Mutating a nanobody against a GntR family regulator

The target is a GntR family transcriptional regulator from Faecalibacterium.

Target sequence: MREEKASALPLLLDVRRMDENNRAYAYRMLRKNIMTLQLQPGCQLSEAELCEQLAMSRTPVHEALMMLKSEWLVDVLPQRGSIVSKISVPYLNEGFAMRRILEPALLRGLAGKLTREQLNEFQELLNRQNKDLYLDQDAADDFFISLDNDFHRLLYHDSGYDRIWEAMHNVTSHMDRVRYLDSALCRGNIASVQKEHEQIFGYLRDGLPLDVDVEALFEHHLGMYRENFQKILERFPDFFVRT

Starting nanobody sequence: QVQLVESGGGLVQAGGSLRLSCAVSGRTDRTYAFGWFRQAPGKEREFVATITYNGSFTLYADSVKGRFTISRDTAKNMVFLQMNSLKIEDTALYYCAVGPRKHFLRFQRTNKIDYWGQGTQVTVSS

Predicted starting complex, target first:
């Protein structure tokens, strides 16, 4: 370690949801702060400090940390406590591989087969994405990953694979952290992502032409973060591990 | 409610160094982050560097990475910019800024900056 691990526990907290128990709230807040880099990769987590900031006892905080460990977002060290996991390049690549394999098949299965109601849900989402992008660029930037995730979630949902979408978080968490960095630092991809969403929607609505290389489309679409990945590594070398 | 006063600007030869200071007055807390921006004549204001409230996380523009260092003295409520290996292209009016920490990675865009200083001039001569 170049430097001793800094205590970086300045959590940004959202309002608790109706009926959200302490464990669920602790998990949601910690996960959000990890995914948005408010808690940086490699920073040390003190259960005592987390309990103070979250205004709750040790048990729900500990349980939330164990849930995050199972998602590869927290490392639990026997005598050192908990650390926000660094971004693993192999785990990042595995998350990308999983989506690259699954999502072309979702499009092939849905193209030309959606109900009018299903198409309206996609259209409404695209309209919201387009409106947010042009009317309030800072708001669009705040929700860019969420809006992108909402589009892709509909592909799984309309295929009947909601549980696959939910389980995917364990595999894609490191990819999503890099997508967040790319979105925040390298804003030029937002318009390209939206254009490709509109292209995918066209195939969903009108059917998939025989000459479209769907695998190449999703390779490019899901892999846009790779265009800037070396720049991200150069800016944040301490955030990543090769293992 | 928050006021920002920059100092430390001046004339320096290329290759030289300067340290800018920003005195922050008014109430700040962990929901804020601090930054430096600059504006050359005839150009738009551009991001230089940002630092979180507690100093644990920094970000730099590509054009200054490796040459500039942002730092913070929380006890004195100060923000600093150490500028080394200065280039003629660094000539600009330098502004201290405060904005929401949740936008920390997006400070490259000025739309979400809550408070600006009046600026301090840095002039780099050949």
């Amino acid at each position: 370690m170049r430097e001793e691990k800094a205590s970086a526990l300045p959590l940004l907290l959202d309002v608790r949801r109706m009926d959200e128990n302490n464990r669920a709230y602790a998990y949601r807040m910690l996960r959000k702060n990890i995914m948005t880099l408010q808690l940086q990769p490699g920073c040390q987590l003190s259960e005592a400090e987390l309990c103070e900031q979250l205004a709750m006892s040790r048990t729900p905080v500990h349980e939330a940390l164990m849930m995050l460990k199972s998602e590869w977002l927290v490392d639990v060290l026997p005598q050192r406590g908990s650390i926000v996991s660094k971004i693993s390049v192999p785990y990042l690549n595995e998350g990308f591989a999983m989506r690259r394999i699954l999502e072309p098949a979702l499009l092939r299965g849905l193209a030309g087969k959606l109900t009018r109601e299903q198409l309206n849900e996609f259209q409404e989402l695209l309209n919201r994405q387009n409106k947010d992008l042009y009317l309030d660029q800072d708001a669009a930037d705040d929700f860019f990953i969420s809006l992108d995730n909402d589009f892709h979630r509909l592909l799984y949902h309309d295929s009947g694979y909601d549980r696959i979408w939910e389980a995917m978080h364990n595999v894609t968490s490191h990819m999503d952290r890099v997508r967040y960095l790319d979105s925040a630092l390298c804003r030029g991809n937002i318009a390209s992502v939206q254009k490709e969403h509109e292209q995918i929607f066209g195939y969903l609505r009108d059917g998939l032409p025989l000459d479209v290389d769907v695998e190449a489309l999703f390779e490019h679409h899901l892999g846009m973060y790779r265009e800037n990945f070396q720049k991200i590594l150069e800016r944040f070398p301490d955030f990543f591990v090769r293992t | 409610q928050v006021q920002l006063v920059e100092s430390g600007g001046g004339l320096v030869q290329a290759g030289g160094s300067l340290r800018l200071s920003c005195a922050v007055s008014g109430r700040t807390d962990r929901t804020y982050a601090f930054g430096w921006f600059r504006q050359a004549p005839g150009k738009e204001r551009e991001f230089v560097a940002t630092i979180t409230y507690n100093g644990s996380f920094t970000l730099y523009a590509d054009s200054v990475k490796g040459r500039f260092t942002i730092s913070r003295d929380t006890a004195k409520n100060m923000v600093f910019l150490q500028m080394n290996s200065l280039k003629i292209e660094d000539t600009a009016l330098y502004y201290c800024a405060v904005g929401p920490r949740k936008h920390f990675l997006r400070f490259q865009r000025t739309n979400k900056i809550d408070y600006w200083g009046q600026g301090t001039q840095v002039t780099v001569s050949s």

Nothing here rests on measurement; every structure and every effect on binding is predicted.

Variant 1. Problem: Does the nanobody mutation K112R give a stronger binder, a weaker binder or no change? Solution: A much weaker binder is predicted. In the starting design, which is the first parent, Lys112 of CDR3 rests against target Asp138. With arginine there, no reliable binding pose emerges. Both side chains are positive, and the contacts do not explain so large a loss.

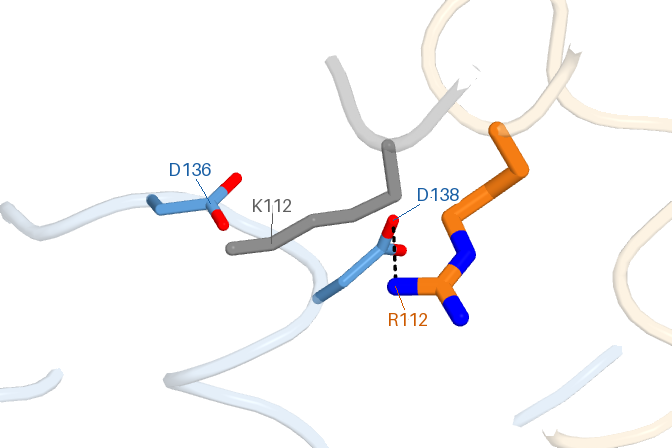
K112R is shown near target Asp136 and Asp138, with the old side chain gray, the new one orange and target residues blue. Throughout, dashed lines are the polar contacts of just the one model drawn; a bond that most other predictions lack is treated as absent in the text.

Variant 2. Problem: Could R106D boost affinity for the target? Solution: No, it is expected to reduce binding sharply. Arg106 in CDR3 forms a salt bridge with target Asp142, hydrogen-bonds to Tyr180 and touches Ala184. Aspartate would bring a negative charge toward an acidic patch, which may be why the variant cannot be placed with confidence.

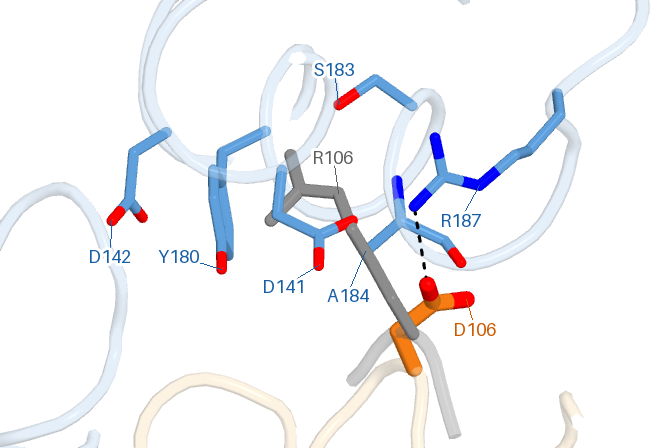
R106D is shown with target Asp141, Asp142, Tyr180 and Ala184.

Variant 3. Problem: Is R109I an upgrade? Solution: No, a predicted downgrade, with an uncertain pose. Arg109 in CDR3 makes a salt bridge to target Asp141 and lies against target Arg187 despite their like charges. Isoleucine would remove that repulsion, but the salt bridge and arginine's long reach probably matter more.

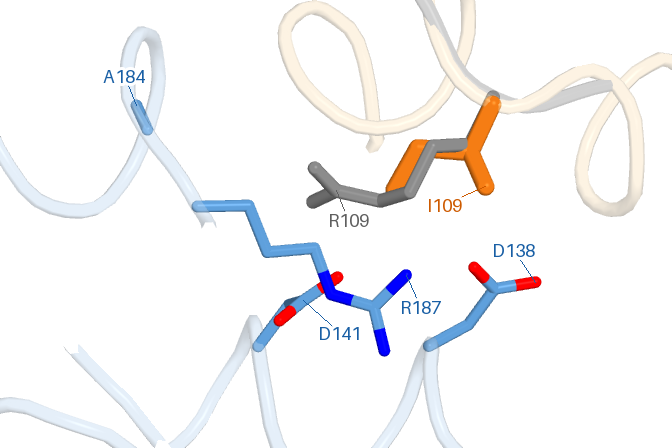
R109I is laid onto the parent's pose beside target Asp141, Ala184 and Arg187.

Variant 4. Problem: Is this binder improved by N54Y? Solution: It appears not; computed binding worsens. Asn54 in CDR2 only grazes target Ser7, Ala8 and Pro10, and the tyrosine variant has no dependable pose. A large ring may be hard to accommodate beside this loop, though such light contacts offer little evidence.

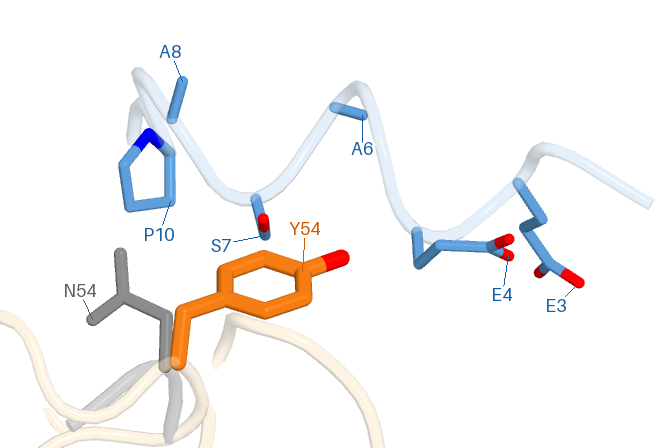
N54Y is shown with target Ser7, Ala8 and Pro10.

Variant 5. Problem: Is it true, as my colleague thinks, that the variant with T28I, L105F and K112R binds more poorly than the parent? Solution: No, it is predicted to bind more strongly, and it becomes the parent. In CDR3, Leu105 touches target Leu37, Tyr180 and Ala184, whereas Phe105 keeps Leu37 and reaches Leu181, Phe236 and Phe239, a hydrophobic cluster that should suit an aromatic ring. Arg112 stays against target Asp138 and adds salt bridges to it and Asp142. Position 28 in CDR1 makes no lasting contact either way. Elsewhere, binder Thr31 and Thr52 gain contacts with target Leu12 and Leu9, the backbone of binder Tyr60 hydrogen-bonds to target Arg235, and binder Leu59 leaves target Leu185. No single mutation can take the credit, and since K112R alone does badly, its effect seems to depend on its companions.

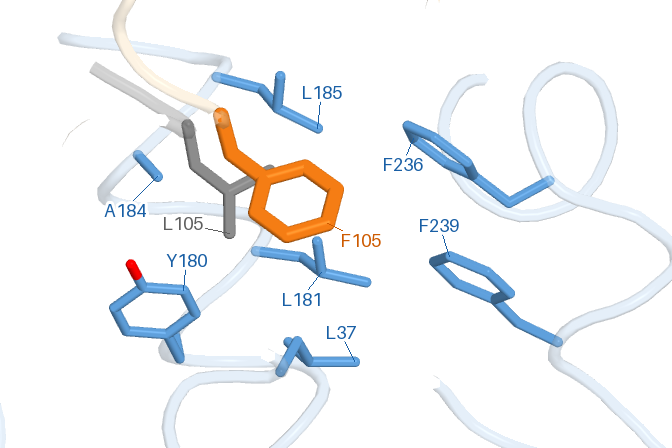
L105F is shown with target Leu37, Tyr180, Leu181, Phe236 and Phe239.

Variant 6. Problem: Which bin does R106L belong in: stronger binder, weaker binder or no change? Solution: Weaker binder, by a wide predicted margin. In the new parent, Arg106 hydrogen-bonds to target Tyr180 and the backbone of Asp141, and leans on Asp141 and Ala184. The leucine variant has no convincing pose, plausibly because its side chain offers neither hydrogen bonds nor positive charge.

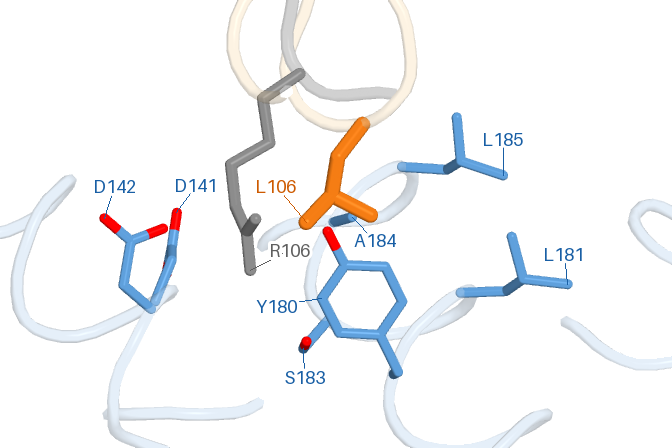
R106L is laid onto the parent's pose near target Asp141, Asp142, Tyr180 and Ala184.

Variant 7. Problem: Could R101T together with R109Y boost affinity? Solution: No, modelled binding falls steeply, and no trustworthy pose remains. Arg101 in CDR3 lies along target Leu9 and Leu12 and hydrogen-bonds to Gln38 and the Pro10 backbone. Binder Arg109 pairs with target Asp141 and hydrogen-bonds to the backbones of Ser183 and Ala184. Short threonine and neutral tyrosine probably cannot rebuild these networks, though their shares of the loss cannot be separated.

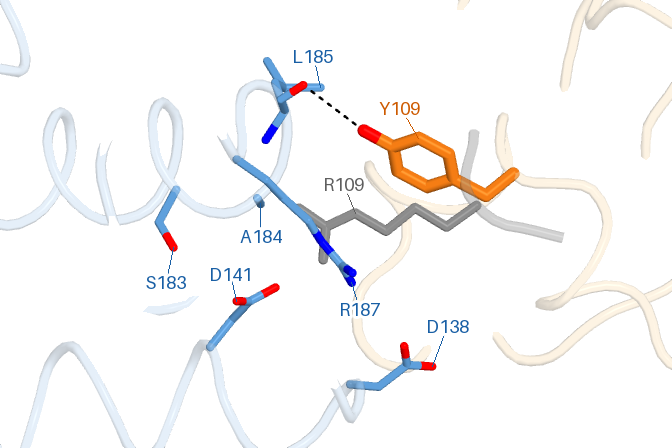
R109Y is shown with target Asp141, Ser183, Ala184 and Arg187.

Variant 8. Problem: Is R101Y an upgrade? Solution: No, a large computed downgrade that leaves the pose unresolved. Tyrosine could in principle cover target Leu9 and Leu12. However, its rigid ring and single hydroxyl seem a poor substitute for a flexible arginine that donates hydrogen bonds to both Pro10 and Gln38 of the target.

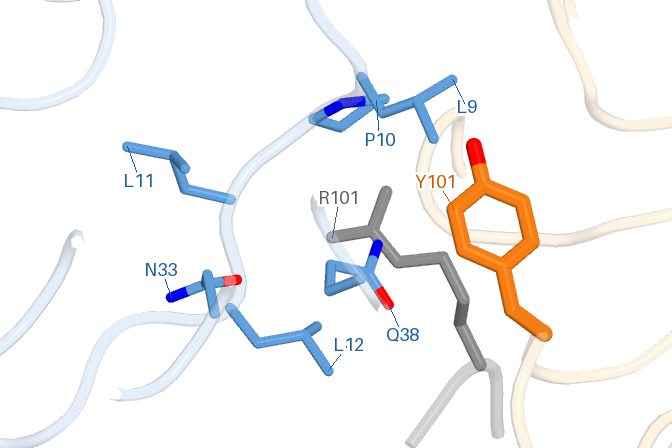
R101Y is shown with target Leu9, Pro10, Leu12 and Gln38.

Variant 9. Problem: Is the binder improved by R109W? Solution: It appears not; predicted binding worsens greatly. Arginine's links to target Asp141, Ser183 and Ala184 vanish, Trp109 finds no stable partner, and the pose shifts. Binder Thr31, Asn54 and Leu59 pick up target Leu11, Ser7 and Arg235, respectively, while binder Arg30, Thr52 and Tyr60 lose their links to Pro10, Leu9 and Arg235. This suggests that Arg109 helps orient the whole nanobody.

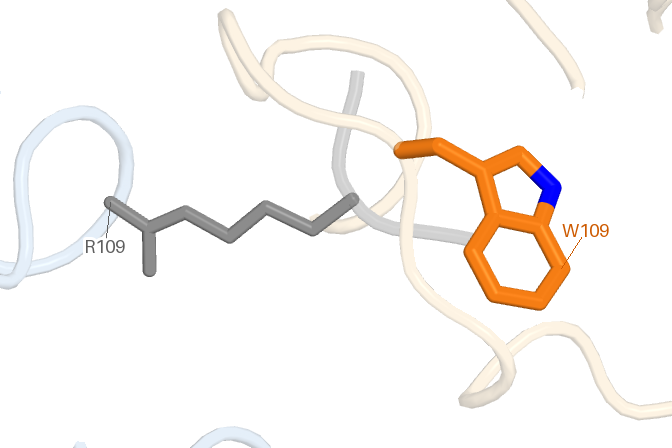
R109W is shown with the parent laid onto the new pose and no target residue near enough to draw.

Variant 10. Problem: My colleague expects Y53W with L59I to bind more poorly than the parent; do you agree? Solution: No, modelled binding is stronger, and both mutations are carried forward. In CDR2, Tyr53 has no consistent contact, whereas Trp53 meets target Pro10, and aromatic rings often sit well on proline. Ile59 touches target Phe236 just as leucine does. Binder Arg106 loses its hydrogen bond to target Tyr180. Better nonpolar packing may explain the gain, but neither mutation is tested alone.

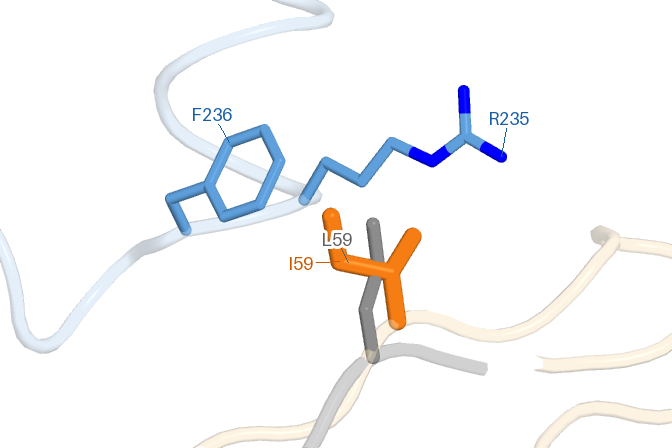
L59I is shown with target Arg235 and Phe236.

Variant 11. Problem: Does R30N with T52F count as a stronger binder, a weaker binder or no change? Solution: A weaker binder, by prediction. Position 30 in CDR1 touches target Pro10 before and after. In CDR2, Thr52 contacts target Leu9, while Phe52 meets Gln38 instead. Binder Arg101 also loses target Leu9, although binder Arg109 gains contact with target Ala184. A looser hold on Leu9 may be the cost, but neither mutation is isolated.

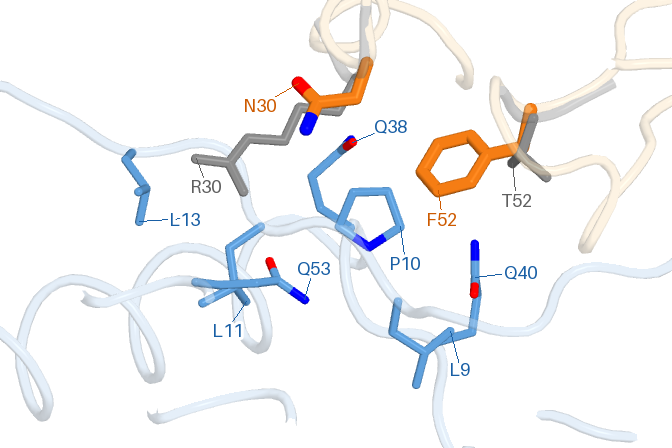
R30N and T52F are shown with target Leu9, Pro10 and Gln38.

Variant 12. Problem: Could R106K boost affinity? Solution: No, binding is expected to stay about level, so the parent keeps arginine. Either side chain lies against target Asp141 and Ala184 and forms salt bridges with Asp141 and Asp142. The backbone of binder Arg101 also gains a hydrogen bond to target Gln38. Set beside the aspartate and leucine variants, this suggests that position 106 mainly needs a long, positive side chain.

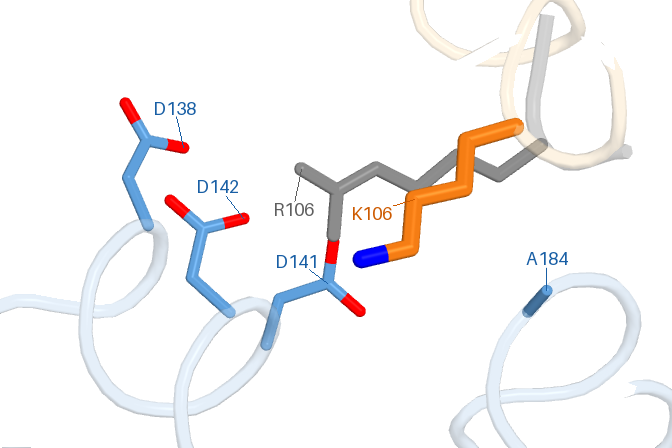
R106K is shown with target Asp138, Asp141, Asp142 and Ala184.

Variant 13. Problem: Is the combination of N54W, I59F and N111R an upgrade? Solution: No, a severe predicted downgrade. In the parent, Asn54 touches target Leu9, Ile59 touches target Phe236, and Asn111 of CDR3 just brushes target Asp138. All three replacements are larger, and the variant has no reliable pose. Crowding is a possible cause, consistent with N54Y, but it cannot be pinned on one position.

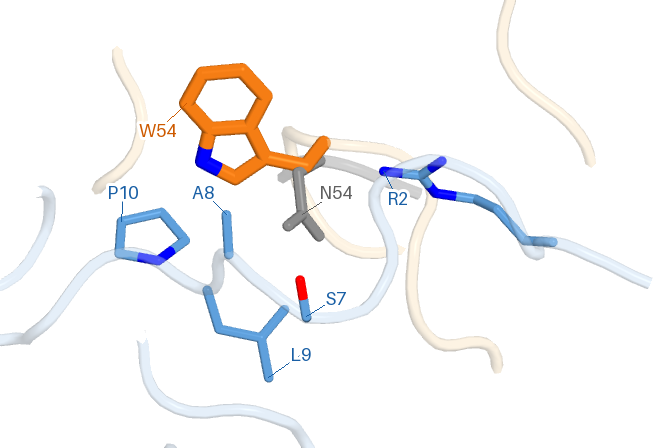
N54W is shown with target Ser7, Ala8, Leu9 and Pro10.

Variant 14. Problem: Is the binder improved by R30S? Solution: It appears so; computed binding strengthens, and this variant becomes the parent. Ser30 keeps the contact that Arg30 makes with target Pro10, so the contacts do not explain the gain. Perhaps a small residue does the same job without having to restrain a long, charged side chain.

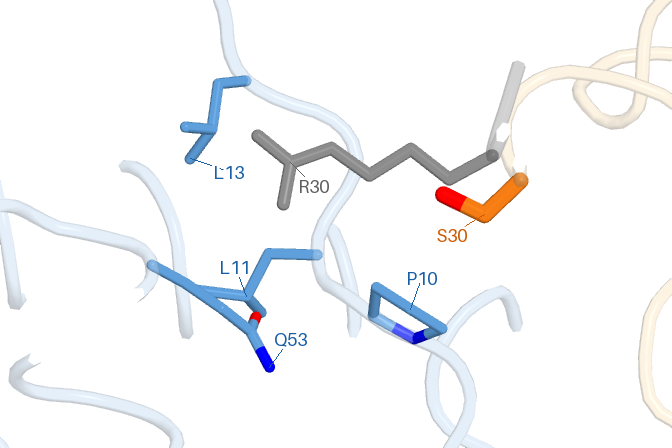
R30S is shown with target Pro10, Leu11, Leu13 and Gln53.

Variant 15. Problem: Is it true, as my colleague suspects, that the variant with T31Q, R101Y and R109K binds more poorly than the parent? Solution: Yes, far more poorly in the prediction, and its pose is uncertain. Thr31 in CDR1 rests on target Leu12, while binder Arg101 and Arg109 both hydrogen-bond to the target's backbone. Lysine keeps the charge at 109 but lacks arginine's broad hydrogen-bonding tip. R101Y is very damaging alone and could account for the loss, so the other two mutations cannot be judged.

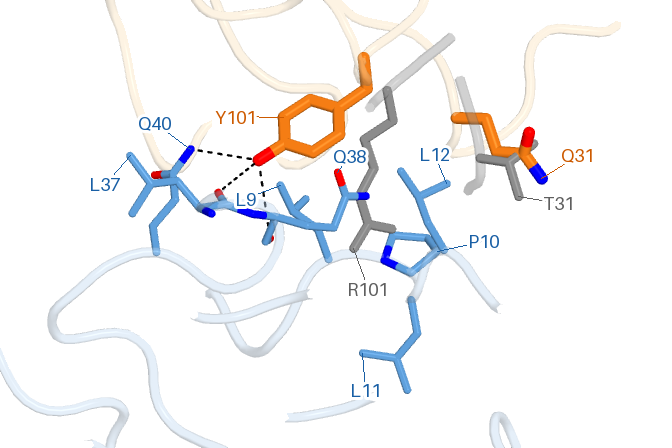
R101Y and T31Q are shown with target Leu9, Pro10, Leu12 and Gln38.

The best design is variant 14, which carries T28I, R30S, Y53W, L59I, L105F and K112R. It is predicted to bind far better than the starting nanobody, with a confidently modelled interface.

Final sequence: QVQLVESGGGLVQAGGSLRLSCAVSGRIDSTYAFGWFRQAPGKEREFVATITWNGSFTIYADSVKGRFTISRDTAKNMVFLQMNSLKIEDTALYYCAVGPRKHFFRFQRTNRIDYWGQGTQVTVSS

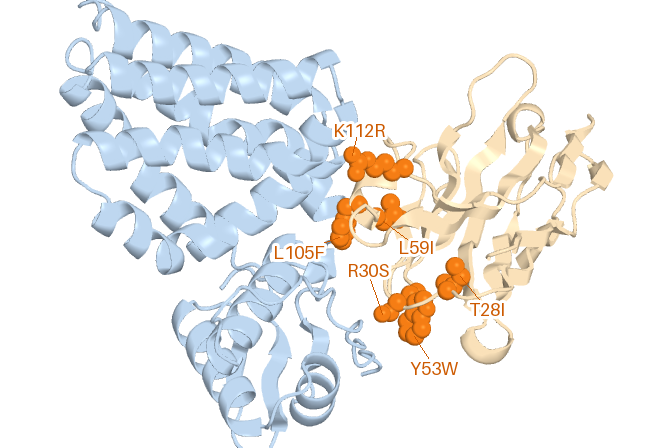
The final complex is shown with the target pale blue, the binder pale orange and side chains that differ from the start as orange spheres.

The predictions favor a binder whose CDR3 brings positive charge to target Asp138, Asp141 and Asp142. Binder position 106 accepts arginine or lysine, while 109 does best as arginine, which also bonds to the target backbone at Ser183 and Ala184. Binder Arg112 adds salt bridges, but is favored only when it arrives with T28I and L105F. Arginine is also preferred at binder position 101, where it grips target Gln38 and the loop from Leu9 to Leu12.

The favored designs also cover the hydrophobic patch around target Phe236 with binder Phe57, Ile59 and Phe105, and line the target's Leu9 loop with the small binder residues Ser30, Thr31, Thr52 and Asn54. Binder Trp53 is retained, though it is not among the final design's steady contacts. The predictions argue against removing the positive charge at 101, 106 or 109 and against large rings at 54, and more tentatively against one at 52.